User: The target is a MaoC-like domain-containing protein from Pseudomonadota.

Target sequence: MPVEFERIQLGERHVSSRITITESHIVTFAGLTGDFNPLHMDEVAARENGYGQRIAHGMLGHAVSTGLRSGIDDWDIVAFLETRRRFVAPILAGDSVRYEAEVLELRPSRSKPFGVVKVSMQLRNQDGVTVQDGEDVFAVAMGGGVA

Starting minibinder: SDDLEFIRVARFPGVNKARLVASKADSLAMAAAVHAADPDATLRANPDGTVDVELPDDDPVVGDVTFPDGRKRRLIIQ

The predicted pose of the binder on its target:
């Protein structure tokens, strides 16, 4: 059974699976979005700007973070309502990332059969460095809630 | 002894809001008790480890708390 809103606890923590961000991800995302900035596409340009390799688009890291698997995927999510990220350090081609999340807010609806759950989100690389931080907001079904 | 002790939490004057003030772990344990006792309560963790509670009305909330160290208390928000 999916985890319903009533079983989610304030402060509960979730750690996701990990993924390596590859050159293929970066090239594919550039093609999808039209963002061919040399920092993503040209290793020489990236190194000239002080990076050790091409960097992923901030939005690529964000999009990937929403696809990583954790205990949050067991929630009976009816909608993904909001997402926010600050891009606080670069993700290099070849870096591996995963998120750590903590439940910050539980807000039941009195009129709809769901509650709103806000989580903090920290995307960390293989060295434990936070590369993005922010928040996600989900609507999660209530098991006994029929309005 | 295994005497039941109470934790009483006052609402802010004139509003159905309260704050759970303890260590982060203890405040979260109290929040869990509120969540179970009043499914219409809104709970928000603050950076300082406290938890804000918004209640739907002025009805008392009564819940049982088990803290991380095993202590058991009855929580009352009046």
């Amino acid at each position: 059974m999916p985890v319903e809103f009533e079983r989610i606890q304030l402060g509960e923590r979730h750690v996701s699976s990990r993924i390596t961000i590859t050159e293929s991800h970066i090239v594919t995302f550039a093609g999808l979005t039209g963002d061919f900035n040399p920092l993503h596409m040209d290793e020489v340009a990236a190194r000239e700007n002080g990076y050790g390799q091409r960097i992923a688009h901030g939005m690529l890291g964000h999009a990937v973070s929403t696809g990583l698997r954790s205990g949050i995927d067991d929630w009976d999510i009816v909608a993904f309502l909001e997402t926010r990220r600050r891009f606080v350090a670069p993700i290099l081609a070849g870096d591996s990332v995963r998120y750590e999340a903590e439940v910050l807010e539980l807000r039941p609806s009195r009129s709809k059969p769901f509650g709103v759950v806000k989580v903090s989100m920290q995307l960390r690389n293989q060295d434990g460095v936070t590369v993005q931080d922010g928040e996600d907001v989900f609507a999660v079904a209530m098991g006994g809630g029929v309005a | 002894s295994d005497d039941l002790e109470f934790i009483r939490v006052a609402r802010f004057p004139g509003v159905n809001k309260a704050r759970l003030v303890a260590s982060k772990a203890d405040s979260l344990a109290m929040a869990a008790a509120v969540h179970a006792a009043d499914p219409d309560a809104t709970l928000r963790a603050n950076p300082d480890g406290t938890v804000d509670v918004e209640l739907p009305d002025d009805d008392p909330v009564v819940g049982d708390v088990t803290f991380p160290d095993g202590r058991k208390r009855r929580l009352i928000i009046q």

Every structure and binding outcome discussed here is computed rather than measured.

The first trial swaps the binder's T to V at position 42, L to Y at position 43 and V to W at position 51. What happens?

Model: On the binder's strands, T42 rests against target R107, L43 and V51 touch target L10, and L43 forms a backbone hydrogen bond with target L106. The combination is predicted to impair binding severely. No reliable complex emerges, perhaps because the large rings crowd target L10.

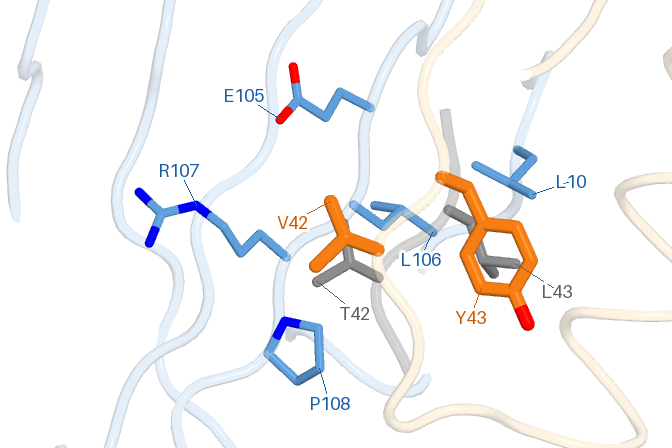
L to Y at position 43 and T to V at position 42 near target L10 and R107, with old side chains gray, new ones orange and target residues blue. Here and below, any dashes link polar atoms that lie close in one sampled model; the description keeps to bonds found in a majority of the models.

User: Back on the starting design, what about R to N at position 44?

Model: Binder R44 forms a salt bridge with target E105, though it lies near the like-charged target R107. The swap is computed to be unfavorable. N44 still touches E105, but losing the charge pairing probably outweighs any relief from repulsion.

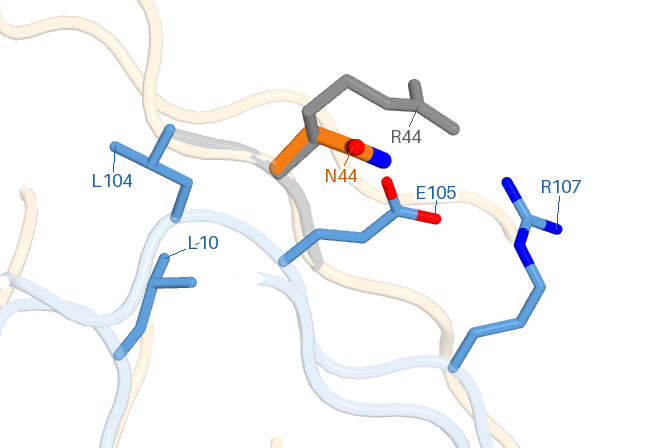
R to N at position 44, beside target E105 and R107.

User: And L to F at position 28, H to M at position 35 and A to L at position 41?

Model: On the binder's helix, L28 covers target L10 and G11, while H35 touches target F5 and L106 and hydrogen-bonds to the backbone of E6 and I8. Binder loop residue A41 grazes target L106 and P108. These swaps are predicted to impair binding. F28 and L41 keep the same neighbors, while M35 lies against target E6 and L106 without the hydrogen bonds, one possible cause.

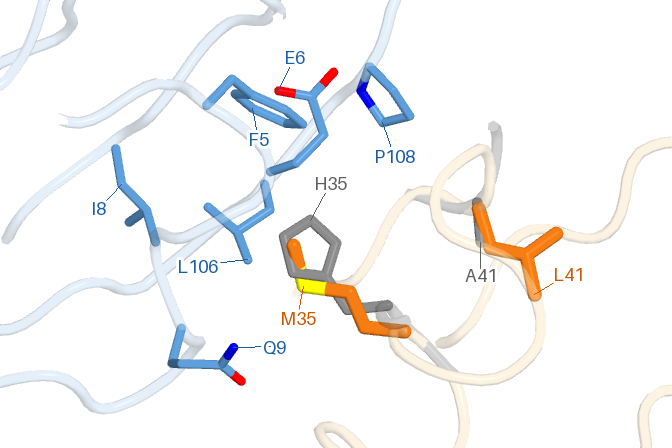
H to M at position 35 and A to L at position 41, near target E6, L106 and P108.

User: What does L to T at position 43 do alone?

Model: Binder L43 meets target L10 through its side chain and L106 through its backbone. This is computed to be strongly unfavorable, leaving no dependable binding mode. Threonine is probably too short and polar to cover L10.

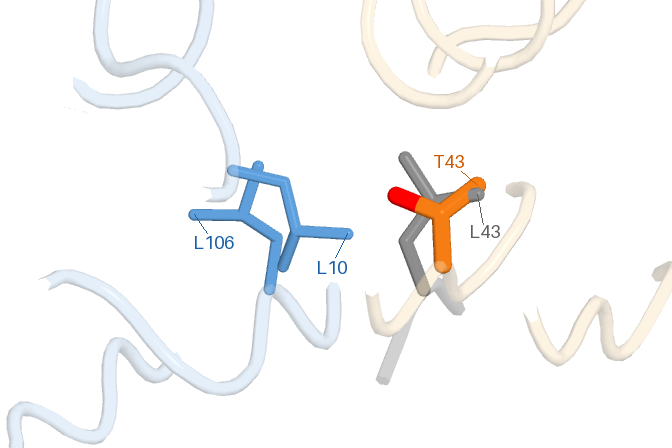
L to T at position 43, overlaid on the earlier pose by target L10 and L106.

User: How about A to L at position 31, H to K at position 35 and A to V at position 45?

Model: Binder A31 touches target L10 from the helix, and H35 bonds to the target's backbone. Binder A45 touches target L10 and L104, pairing backbones with the latter. Binding is predicted to be greatly impaired. The binder's placement becomes uncertain; crowding around L10 is plausible, but no swap is isolated.

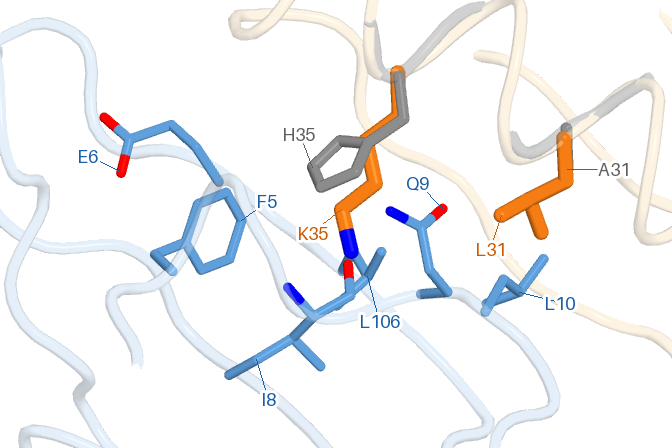
H to K at position 35 and A to L at position 31, overlaid on the earlier pose near target I8 and L10.

User: What about S to A at position 27 with H to R at position 35?

Model: Binder helix residue S27 has no stable target contact, while H35 bonds to the backbone of target E6 and I8. The pair is predicted to improve binding and becomes the best design so far. A27 stays off the interface, and R35 hydrogen-bonds to the backbone of target F5 and I8 while touching L106. Arginine's reach and hydrogen-bond donors may suit those carbonyls, though alanine could also steady the helix.

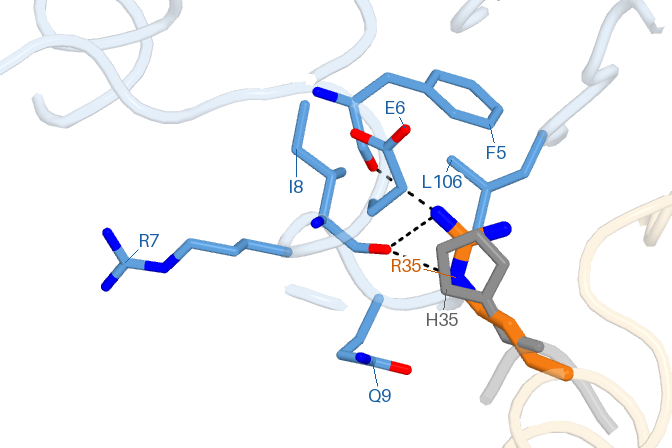
H to R at position 35, among target F5, I8 and L106.

User: From there, V to R at position 21, R to Q at position 35 and A to E at position 36?

Model: Binder R35 holds the target's backbone, whereas V21 in a loop and A36 in the helix lack steady contacts. Predicted binding is essentially unchanged, so the swaps are not kept. R21 and E36 find no partner. Q35 retains the bond to target I8, suggesting that a neutral donor can serve here.

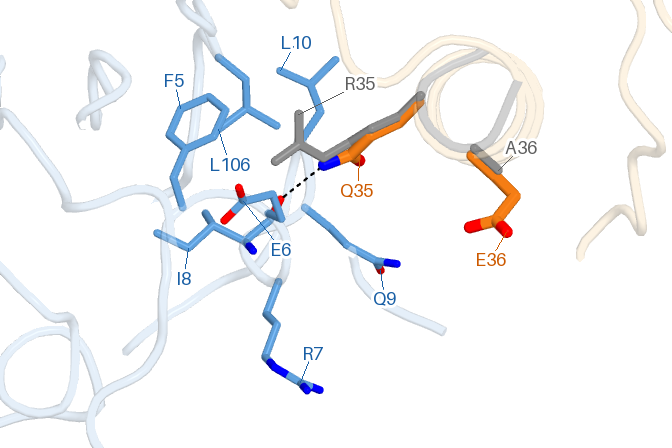
R to Q at position 35 and A to E at position 36, near target F5 and I8.

User: And just L to A at position 28?

Model: Binder L28 lies over target L10 and G11. The swap is computed to be highly unfavorable. A28 only brushes L10, so leucine's nonpolar bulk appears important.

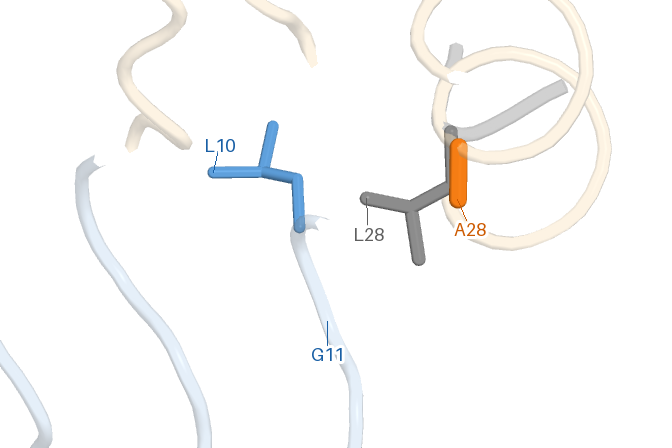
L to A at position 28, facing target L10 and G11.

User: What of L to Q at position 28, L to N at position 43 and E to Q at position 54?

Model: Both binder leucines contact target L10, and binder strand residue E54 forms a salt bridge with target R107. This trial is predicted to impair binding sharply. No convincing complex forms, probably because polar amides cover L10 poorly.

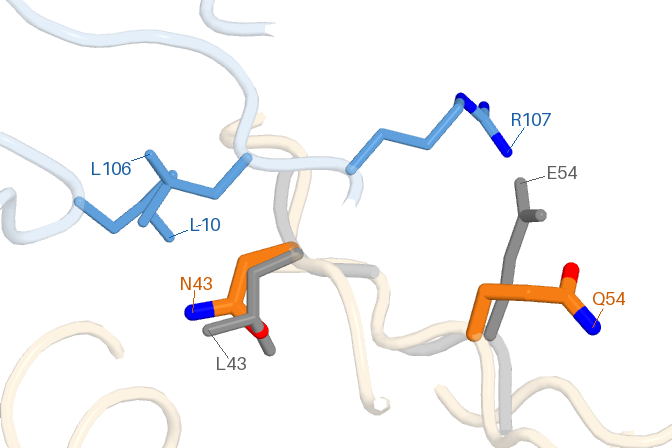
L to N at position 43 and E to Q at position 54, overlaid on the earlier pose by target L10 and R107.

User: Next, L to P at position 28, P to V at position 39 and E to R at position 54?

Model: Binder L28 covers target L10 and G11, loop residue P39 skims target P108, and E54 pairs with target R107. The set is computed to be very unfavorable, with no trustworthy placement. Proline may distort the helix, and R54 may repel R107.

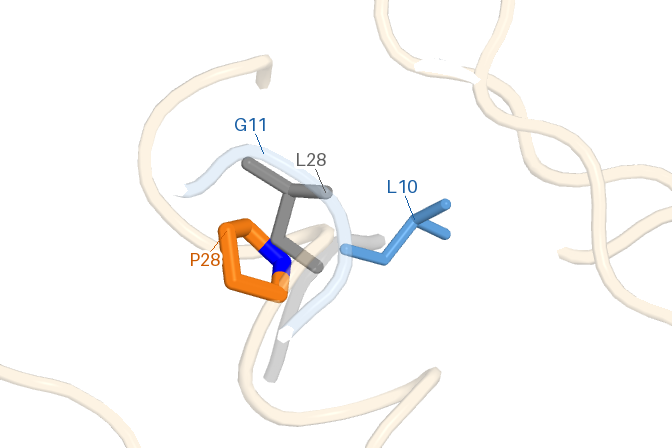
L to P at position 28, by target L10 and G11.

User: How does D to W at position 57 fare?

Model: Binder D57, in a loop, forms a salt bridge with target R110. The swap is predicted to improve binding and joins the best design so far. W57 lies against R110, although binder E54 loses its bridge to target R107. An aromatic face against arginine may explain the gain.

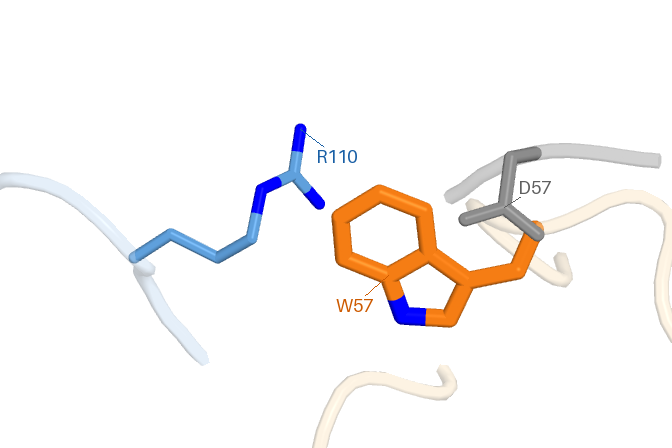
D to W at position 57, beside target R110.

User: Then L to P at position 28, R to A at position 44 and A to V at position 45?

Model: Binder L28 and A45 touch target L10, and R44 pairs with target E105. Together the swaps are predicted to impair binding heavily. The complex is too uncertain to read, but a disturbed helix and a missing salt bridge could both contribute.

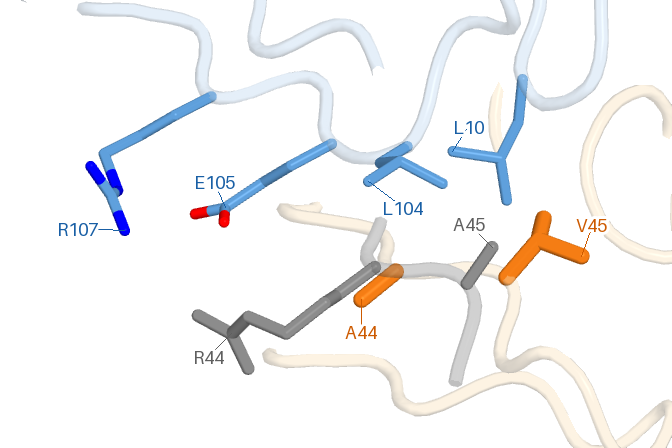
R to A at position 44 and A to V at position 45, overlaid on the earlier pose near target L104 and E105.

User: What about R to P at position 44 by itself?

Model: Binder R44 pairs with target E105 and sits between the residues bonded to the backbone of target L104 and L106. Proline is computed to be strongly unfavorable, yielding no credible docking. Beyond removing the charge, as asparagine does, it probably bends the pairing strand.

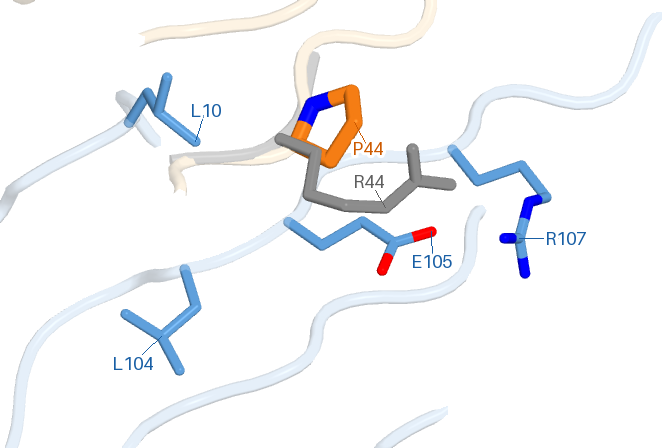
R to P at position 44, overlaid on the earlier pose by target E105 and R107.

User: And T to I at position 42, W to D at position 57 and Q to E at position 78?

Model: Binder T42 touches target R107, W57 touches target R110, and terminal Q78 has no lasting contact. The combination is computed to be favorable and becomes the best design so far. I42 stays against R107, the restored D57 only grazes R110, and E78 remains free. Isoleucine may suit the strand and arginine's nonpolar stem, but the contacts do not settle which swap helps.

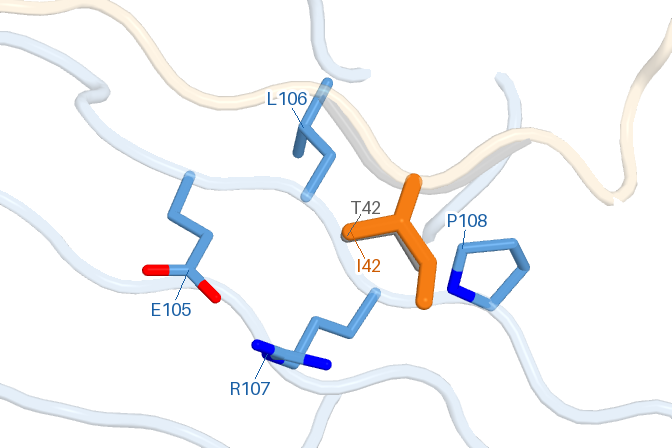
T to I at position 42, against target R107.

User: What does A to Y at position 45 do?

Model: Binder A45 nestles against target L10 and L104. Tyrosine is predicted to impair binding drastically. No reliable arrangement remains, suggesting that its rigid ring does not fit.

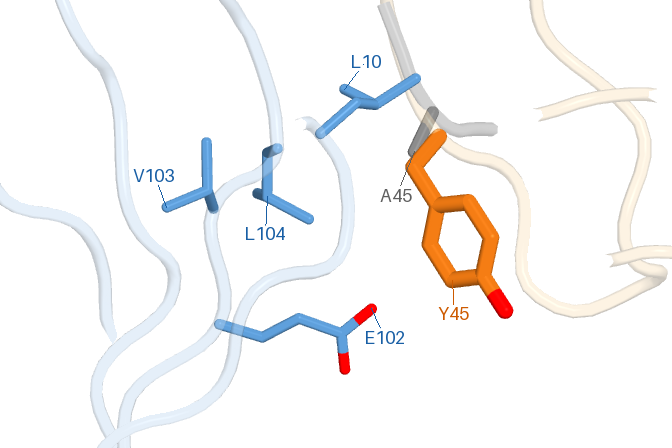
A to Y at position 45, near target L10 and L104.

User: How about I to Y at position 42 with A to M at position 45?

Model: Binder I42 contacts target R107, and A45 contacts target L10 and L104. The pair is computed to be roughly neutral and is not kept. Y42 adds a hydrogen bond to target E105 and M45 extends to target E102, but binder R44 loses both its bridge to E105 and its closeness to R107. Gains and losses may cancel, with flexible methionine apparently fitting where tyrosine cannot.

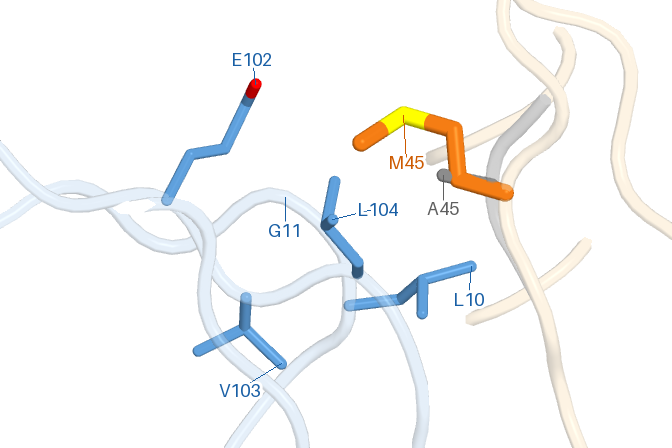
A to M at position 45, among target L10, E102 and L104.

User: Which design is best overall, and what does this target want?

Model: The best design is: SDDLEFIRVARFPGVNKARLVASKADALAMAAAVRAADPDAILRANPDGTVDVELPDDDPVVGDVTFPDGRKRRLIIE

It carries S to A at position 27, H to R at position 35, T to I at position 42 and Q to E at position 78. Its interface is confidently modelled, and its predicted binding is far better than the starting design's.

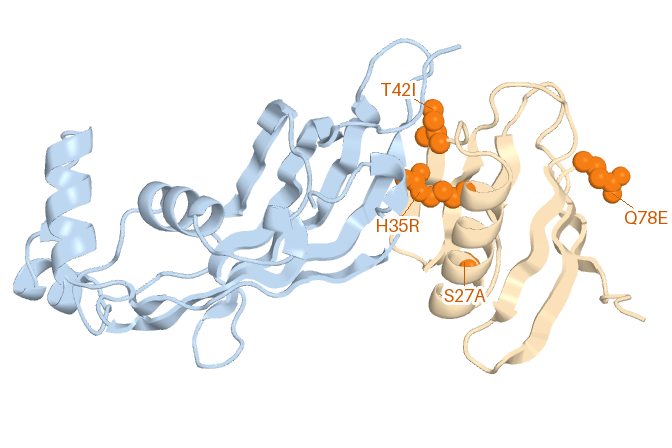
The whole final complex, with the target pale blue, the binder pale orange and side chains that differ from the start as orange spheres.

The predictions favor nonpolar cover for target L10 from binder L28, L43, A45 and V51, with positions 43 and 45 pairing backbones with target L106 and L104. They also favor a hydrogen-bond donor such as arginine at binder position 35, reaching the target's backbone around I8, and arginine at 44 facing target E105. Around this core, binder I42 rests on target R107, while binder K24 and D40 form salt bridges with target E102 and R110, though no trial changes those two. The predictions argue against small or polar replacements for the leucines at 28 and 43, a bulky ring at 45, and proline in the pairing strand.